The target is a fumarate reductase/succinate dehydrogenase flavoprotein-like C-terminal domain-containing protein from the Patescibacteria group.

Target sequence, possibly a single domain: MIRQQLQKLMWEKVGIVRRRRYLKEALKQIKKWEKQKVEDMELRNMLLVSRLIVESALKRKKSLGCHYVL

Starting nanobody, numbered sequentially along the chain: QVQLQESGGGLVQAGSSLRLACAATGSPFSIYATGWYRQAPGKQRGMVAIITADGFLVYADSVKGRFTISRDNAKNTVYLQMNSLKPEDTATYYCHAFRLYGRGRGGGIGNYWGQGTQVTVSS

Predicted structure:
């Protein structure tokens, strides 16, 4: 259940359009799943990696906020 | 199908350096979040360092300032430079490649692990 929901969340909110609002929503949901008892070690790792990818996407915009051509 | 092969592990004294390499075949690393995890006996496997497809670098707090991840796309290889090694760094180090989705809606999840390379740091 969480595995398929994570795949869908990452597809819809992180993969297709990387808007800051959608990234924050994905981050909240991943953190909520991480607080549950997830005994599947592979799933726990997928949650960790997915959270780090979303956090890095949010941090990269912040740390590079002046960087691009605009 | 992606295959990952680690190398560069060994037995070293505390304070020494090692450089791990992970070579990929079957797909370019450039489309994956790739990185290194480690597992000590009796412990859970933990993230050490990740480089995203976009080139973002993420490190575990315990290795920041000592370890550096890098990627050479021409060699399809990811490296972990480990400096100032401590006995606490002793573990099996695993290379990992993870892709959250394919292009568009037709993608899946790629989740690939290497066999591991042993790093032992003696006091």
């Amino acid at each position: 259940m969480i595995r398929q929901q994570l795949q869908k969340l990452m597809w819809e909110k992180v993969g297709i359009v990387r808007r800051r609002r959608y990234l924050k929503e994905a981050l909240k949901q991943i953190k909520k799943w991480e607080k549950q008892k997830v005994e599947d070690m592979e799933l726990r790792n997928m949650l960790l990696v997915s959270r780090l990818i979303v956090e890095s996407a949010l941090k990269r915009k912040k740390s590079l906020g002046c960087h691009y051509v605009l | 199908q992606v295959q990952l092969q680690e190398s560069g592990g060994g037995l070293v004294q505390a304070g020494s350096s090692l450089r791990l390499a992970c070579a990929a075949t079957g797909s370019p690393f450039s489309i994956y979040a790739t990185g290194w995890y480690r597992q000590a006996p009796g412990k859970q496997r933990g993230m050490v360092a990740i480089i995203t497809a976009d080139g973002f670098l993420v490190y575990a707090d315990s290795v920041k300032g000592r370890f550096t991840i890098s990627r050479d796309n021409a060699k399809n290889t990811v490296y972990l430079q480990m400096n100032s090694l401590k006995p606490e760094d002793t573990a099996t180090y695993y290379c990992h490649a993870f892709r959250l989705y394919g292009r568009g809606r037709g993608g899946g999840i790629g989740n690939y692990w290497g066999q591991g390379t042993q790093v032992t740091v003696s006091s």

Every structure and outcome here comes from computation rather than experiment.

How does the starting design, the initial baseline, respond to G102Y and R105G in its CDR3 loop? Gly102 grazes target Trp11, and Arg105 has no steady contact.

Prediction: The candidate scores about level with the baseline, which stays. The pose shifts, Tyr102 rests against target Trp11, and binder Thr52 meets target Ser56, but these contacts bring no clear advantage.

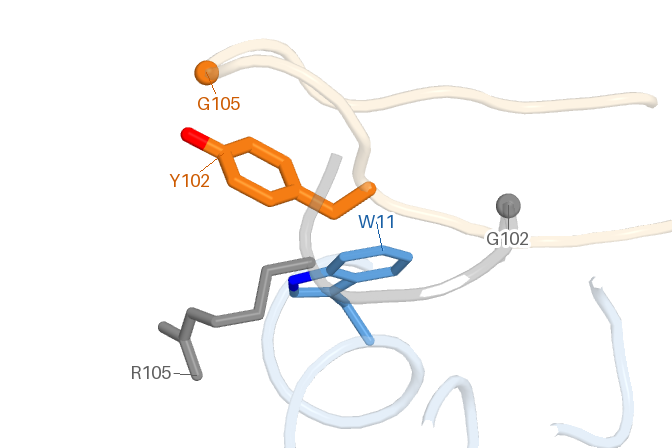
G102Y and R105G with target Trp11, the old binder overlaid on the new pose; old side chains are gray, new ones orange and target residues blue. Here and below, any dashes link polar atoms that lie close in one sampled model; only those that persist from model to model count as bonds in the text.

What do F98D and G102D do in CDR3? Phe98 lies against target Met46, Val49 and Ile53, while Gly102 skims target Trp11.

Prediction: This pair scores below the baseline, and no reliable pose emerges. Placing negative charges against nonpolar surfaces is probably costly.

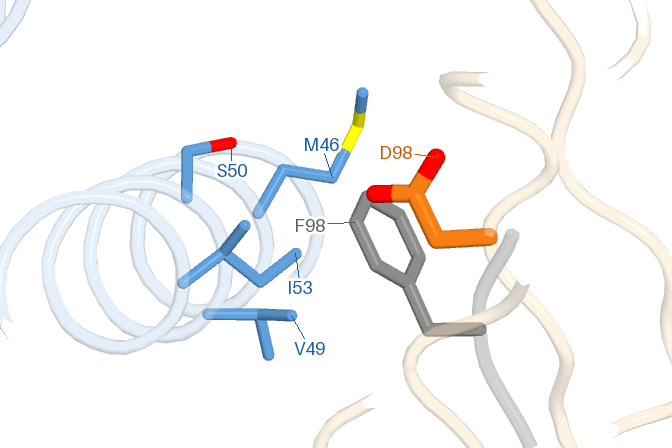
F98D with target Met46, Val49, Ser50 and Ile53.

What if CDR3 swaps two side chains through F98L and L100F? Phe98 covers target Met46, Val49 and Ile53, and Leu100 touches target Met10.

Prediction: Scoring far above the baseline, this candidate replaces it. In a shifted pose, Leu98 keeps target Met46 and Val49, while Phe100 spans target Leu6, Gln7 and Met10. Binder Ile109 reaches target Arg3, and binder Trp113 trades target Asn45 for a hydrogen bond to Glu42. The ring may fit the helical surface better from position 100, though neither change is tested alone.

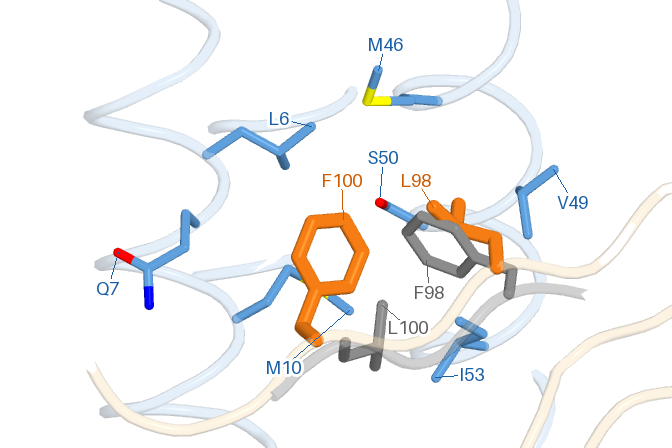
L100F and F98L with target Leu6, Gln7, Met10, Met46 and Val49.

How do F29L in CDR1 and F56G in CDR2 fare? Phe29 has no lasting contact, whereas Phe56 leans on target Ser56 and Lys59.

Prediction: The candidate scores above the baseline, and both changes carry forward. Gly56 only brushes target Ser56 and Arg60. Binder Thr52 gains target Ile53 and binder Asp54 gains a backbone hydrogen bond with target Arg60, although binder Ile50 loosens from target Leu52. Removing the ring may let CDR2 settle differently.

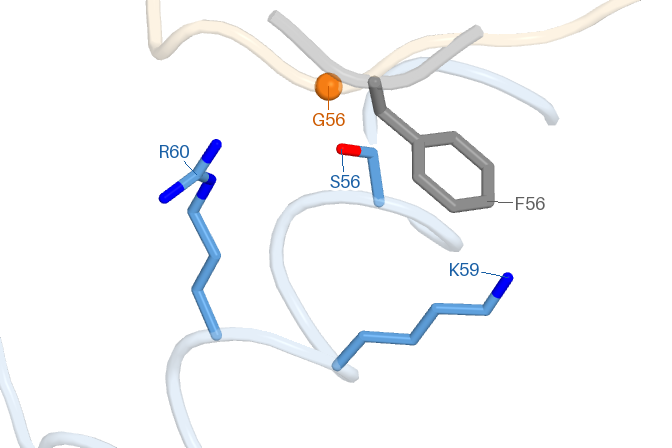
F56G with target Ser56, Lys59 and Arg60.

What follows from L98I and F100W in CDR3? Leu98 contacts target Met46 and Val49, and Phe100 contacts target Leu6, Gln7 and Met10.

Prediction: Together they score far below the baseline. Ile98 keeps the same partners, while Trp100 leaves target Gln7 and adds Ser50 and Ile53. Binder Tyr101 loses its backbone hydrogen bond with target Gln7, and binder Thr52 and Ile109 lose target Ile53 and Arg3, respectively. The larger ring or the altered branching may displace the loop.

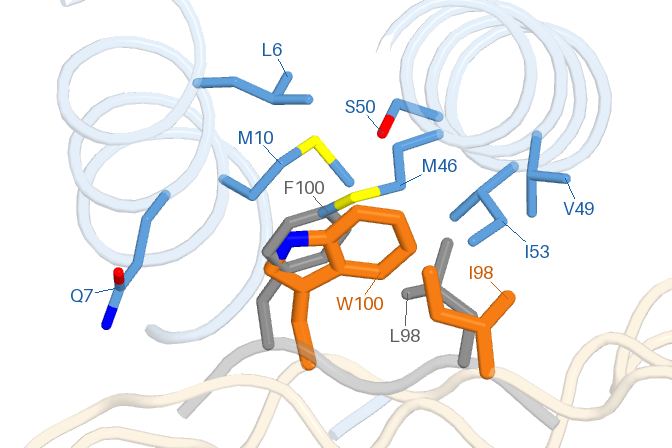
F100W and L98I with target Leu6, Gln7, Met10, Met46, Val49, Ser50 and Ile53.

Where do G55M in CDR2 and F100Y in CDR3 lead? Gly55 forms a backbone hydrogen bond with target Arg60, and Phe100 sits against target Leu6, Gln7 and Met10.

Prediction: The result scores below the baseline. Tyr100 keeps those partners, adds target Met46 and Leu70, and hydrogen-bonds to Ser50. Other contacts also form, but Met55 has none that persist. Losing glycine's backbone bond, or burying a hydroxyl, may outweigh the gains.

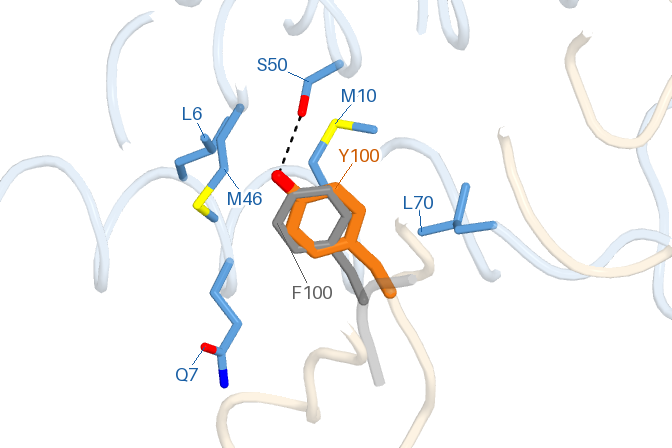
F100Y with target Leu6, Gln7, Met10, Met46, Ser50 and Leu70.

What happens with I50T in CDR2 and I109Q in CDR3? Ile50 lightly touches target Val49 and Leu52, while Ile109 lies along target Arg3, Gln7 and Met46.

Prediction: This candidate scores far below the baseline. Thr50 meets target Leu52, but Gln109 retains only target Met46, and binder Tyr101 loses its bond to target Gln7. A branched, nonpolar residue at 109 may brace CDR3, though I50T could share the blame.

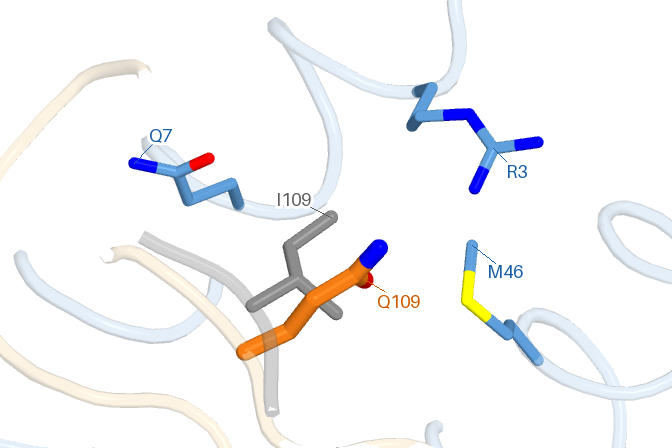
I109Q with target Arg3, Gln7 and Met46.

How do V58S in CDR2 and G106S in CDR3 compare with the baseline? Val58 touches target Leu52, and Gly106 has no regular partner.

Prediction: The pair scores above it and becomes the new baseline. Ser58 still touches target Leu52, and Ser106 grazes target Arg3. Binder Met47 and Ile50 engage target Leu48 and Leu52, respectively, while binder Thr52 hydrogen-bonds to target Ser56. A smaller residue at 58 may let its neighbors approach, though its effect is not isolated.

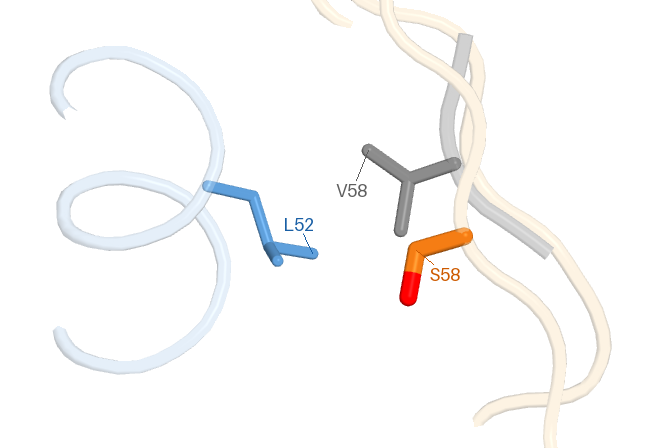
V58S with target Leu52.

What comes of I31K in CDR1 and F100I in CDR3? Ile31 makes no steady contact, and Phe100 covers target Leu6, Gln7 and Met10.

Prediction: These changes score below the baseline. Lys31 finds no partner, and Ile100 touches target Met10 and Met46 but misses Leu6 and Gln7. Binder Tyr101 also loses its backbone bond. Isoleucine probably lacks the ring's reach.

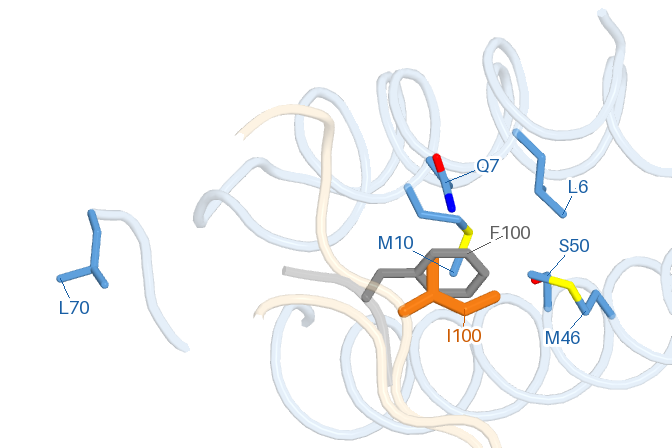
F100I with target Leu6, Gln7, Met10 and Met46.

What is the effect of R99K and N111L in CDR3? Arg99 has no stable contact, while Asn111 hydrogen-bonds to target Glu42 and touches Met46.

Prediction: The design scores far below the baseline. Lys99 remains unengaged, and Leu111 contacts both target residues without the hydrogen bond. Binder Thr52 and Tyr101 lose their bonds too. This suggests that Asn111 is a polar anchor that leucine cannot replace.

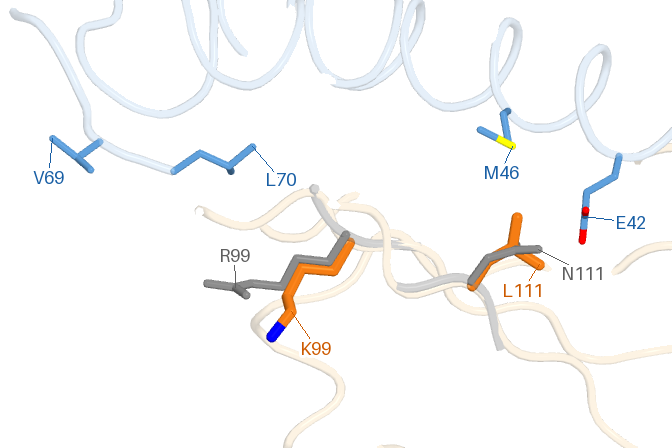
N111L and R99K with target Glu42, Met46, Val69 and Leu70.

How does the binder take D54G in CDR2 with N111Y in CDR3? Asp54 hydrogen-bonds to target Ser56 and holds Arg60 through a salt bridge and a backbone bond. Asn111 bonds to target Glu42 and touches Met46.

Prediction: It scores far below the baseline. Gly54 merely skims target Arg60, and Tyr111 rests on target Glu42 and Met46 without hydrogen bonding. The bonds from binder Thr52 and Tyr101 also vanish. Losing polar links at either site could explain the drop.

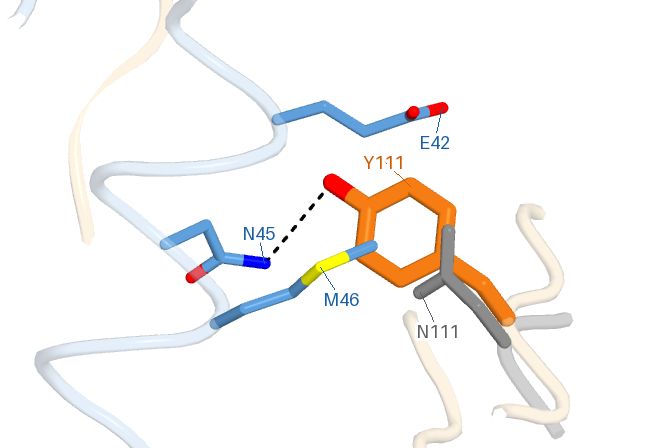
N111Y with target Glu42, Asn45 and Met46.

What about I31W in CDR1 and I50L in CDR2? Ile31 lacks a steady partner, and Ile50 rests against target Leu52.

Prediction: The candidate scores roughly even with the baseline and is not adopted. Trp31 stays unengaged, while Leu50 touches target Val49 and Leu52. Binder Met47 adds target Leu52, and binder Asp54 forms a salt bridge with target Arg18. Position 50 seems to tolerate a similar nonpolar residue.

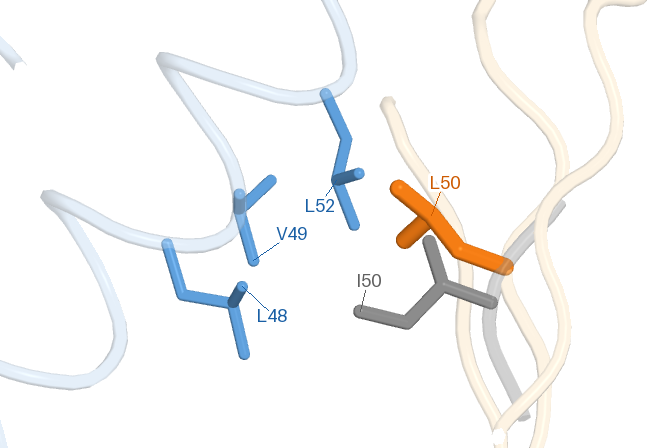
I50L with target Leu48, Val49 and Leu52.

Where do L98F and G108E in CDR3 leave the design? Leu98 meets target Met46 and Val49, and Gly108 brushes target Gln7.

Prediction: It scores below the baseline. Both new residues keep the old contacts, yet binder Tyr101, Ile109 and Asn111 lose links to target Gln7, Arg3 and Met46, respectively. Added bulk at 98 or reduced flexibility at 108 may disturb the loop.

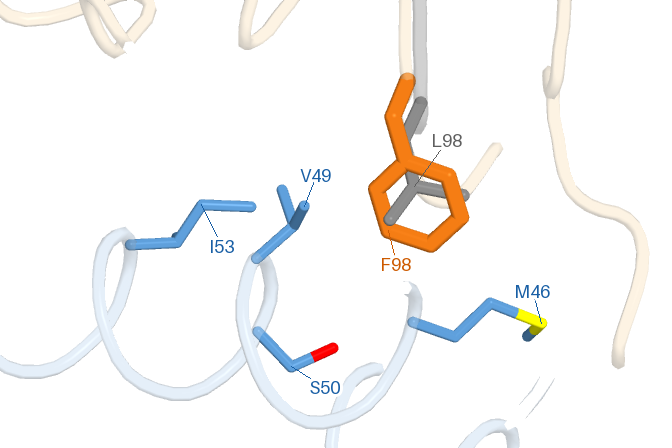
L98F with target Met46, Val49, Ser50 and Ile53.

How do G55L and S58W in CDR2 perform? Gly55 grazes target Arg60, and Ser58 touches target Leu52.

Prediction: This combination scores below the baseline. Leu55 has no steady contact, while Trp58 covers target Leu48 and Leu52. In the binder's framework, Tyr37 loses its hydrogen bond to target Asn45, and Trp113 loses packing against target Glu42. The extra bulk may unsettle the wider interface.

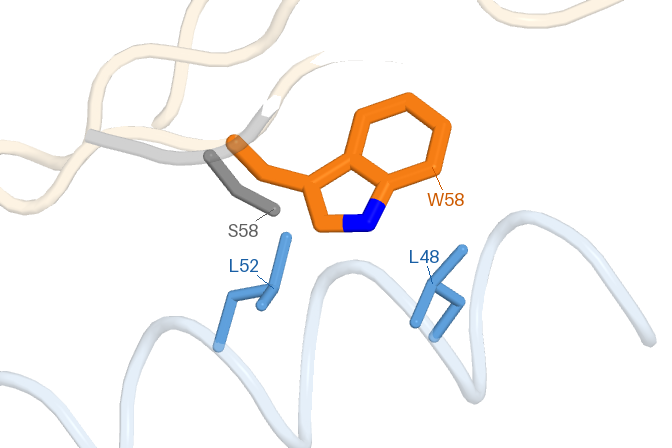
S58W with target Leu48 and Leu52.

What do L98M and N111F bring to CDR3? Leu98 sits against target Met46 and Val49, while Asn111 bonds to target Glu42 and touches Met46.

Prediction: With both, the design scores far below the baseline. Met98 and Phe111 keep the same partners, but neither binder position 111 nor Trp113 now hydrogen-bonds to target Glu42. Binder Tyr101 loses its bond as well. Depriving the glutamate of these polar partners is a likely cost.

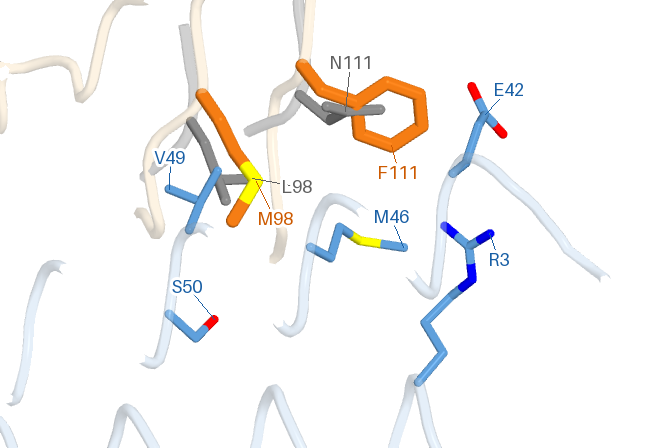
L98M and N111F with target Arg3, Glu42, Met46, Val49 and Ser50.

What results from T52S in CDR2 and G102H in CDR3? Thr52 contacts target Ile53 and Ser56, hydrogen-bonding to the latter, and Gly102 skims target Gln7 and Trp11.

Prediction: The candidate scores far below the baseline. Ser52 only grazes target Ser56, while His102 leans on target Trp11. Target Gln7 gains a backbone bond with binder Gly107 but loses the one with Tyr101. Threonine's missing methyl group or a rearranged CDR3 could be responsible.

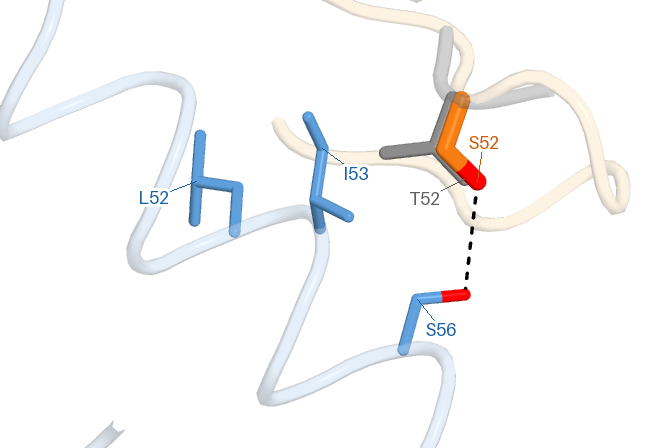
T52S with target Leu52, Ile53 and Ser56.

The best design overall carries F29L, F56G, V58S, F98L, L100F and G106S. It scores far above the start, with a confidently predicted interface.

Final sequence: QVQLQESGGGLVQAGSSLRLACAATGSPLSIYATGWYRQAPGKQRGMVAIITADGGLSYADSVKGRFTISRDNAKNTVYLQMNSLKPEDTATYYCHALRFYGRGRSGGIGNYWGQGTQVTVSS

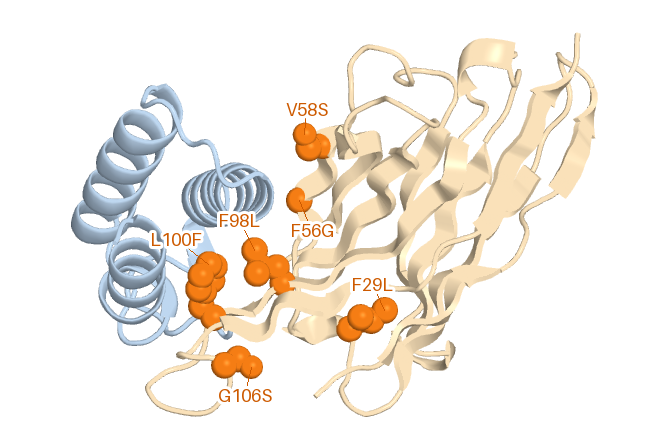
The final complex, with the target pale blue, the binder pale orange and side chains that differ from the start as orange spheres.

Because the changes come in pairs, preferences at single positions are inferences. In CDR3, the predictions favor nonpolar side chains of the appropriate size: Leu98 against target Met46 and Val49, Phe100 against target Leu6, Gln7 and Met10, and Ile109 along target Arg3, Gln7 and Met46. They also favor hydrogen bonds from binder Asn111 and Trp113 to target Glu42, and from binder Tyr37 to target Asn45. The backbone bond between binder Tyr101 and target Gln7 disappears in every candidate that scores far below its baseline.

In CDR2, the predictions favor Thr52 and Asp54 for polar links to target Ser56 and Arg60, isoleucine or leucine at 50, and small residues at 55, 56 and 58. They argue against charge at binder position 98, replacing Phe100, and large nonpolar or aromatic residues at 111. Extra contacts are best avoided when they come at the expense of these hydrogen bonds.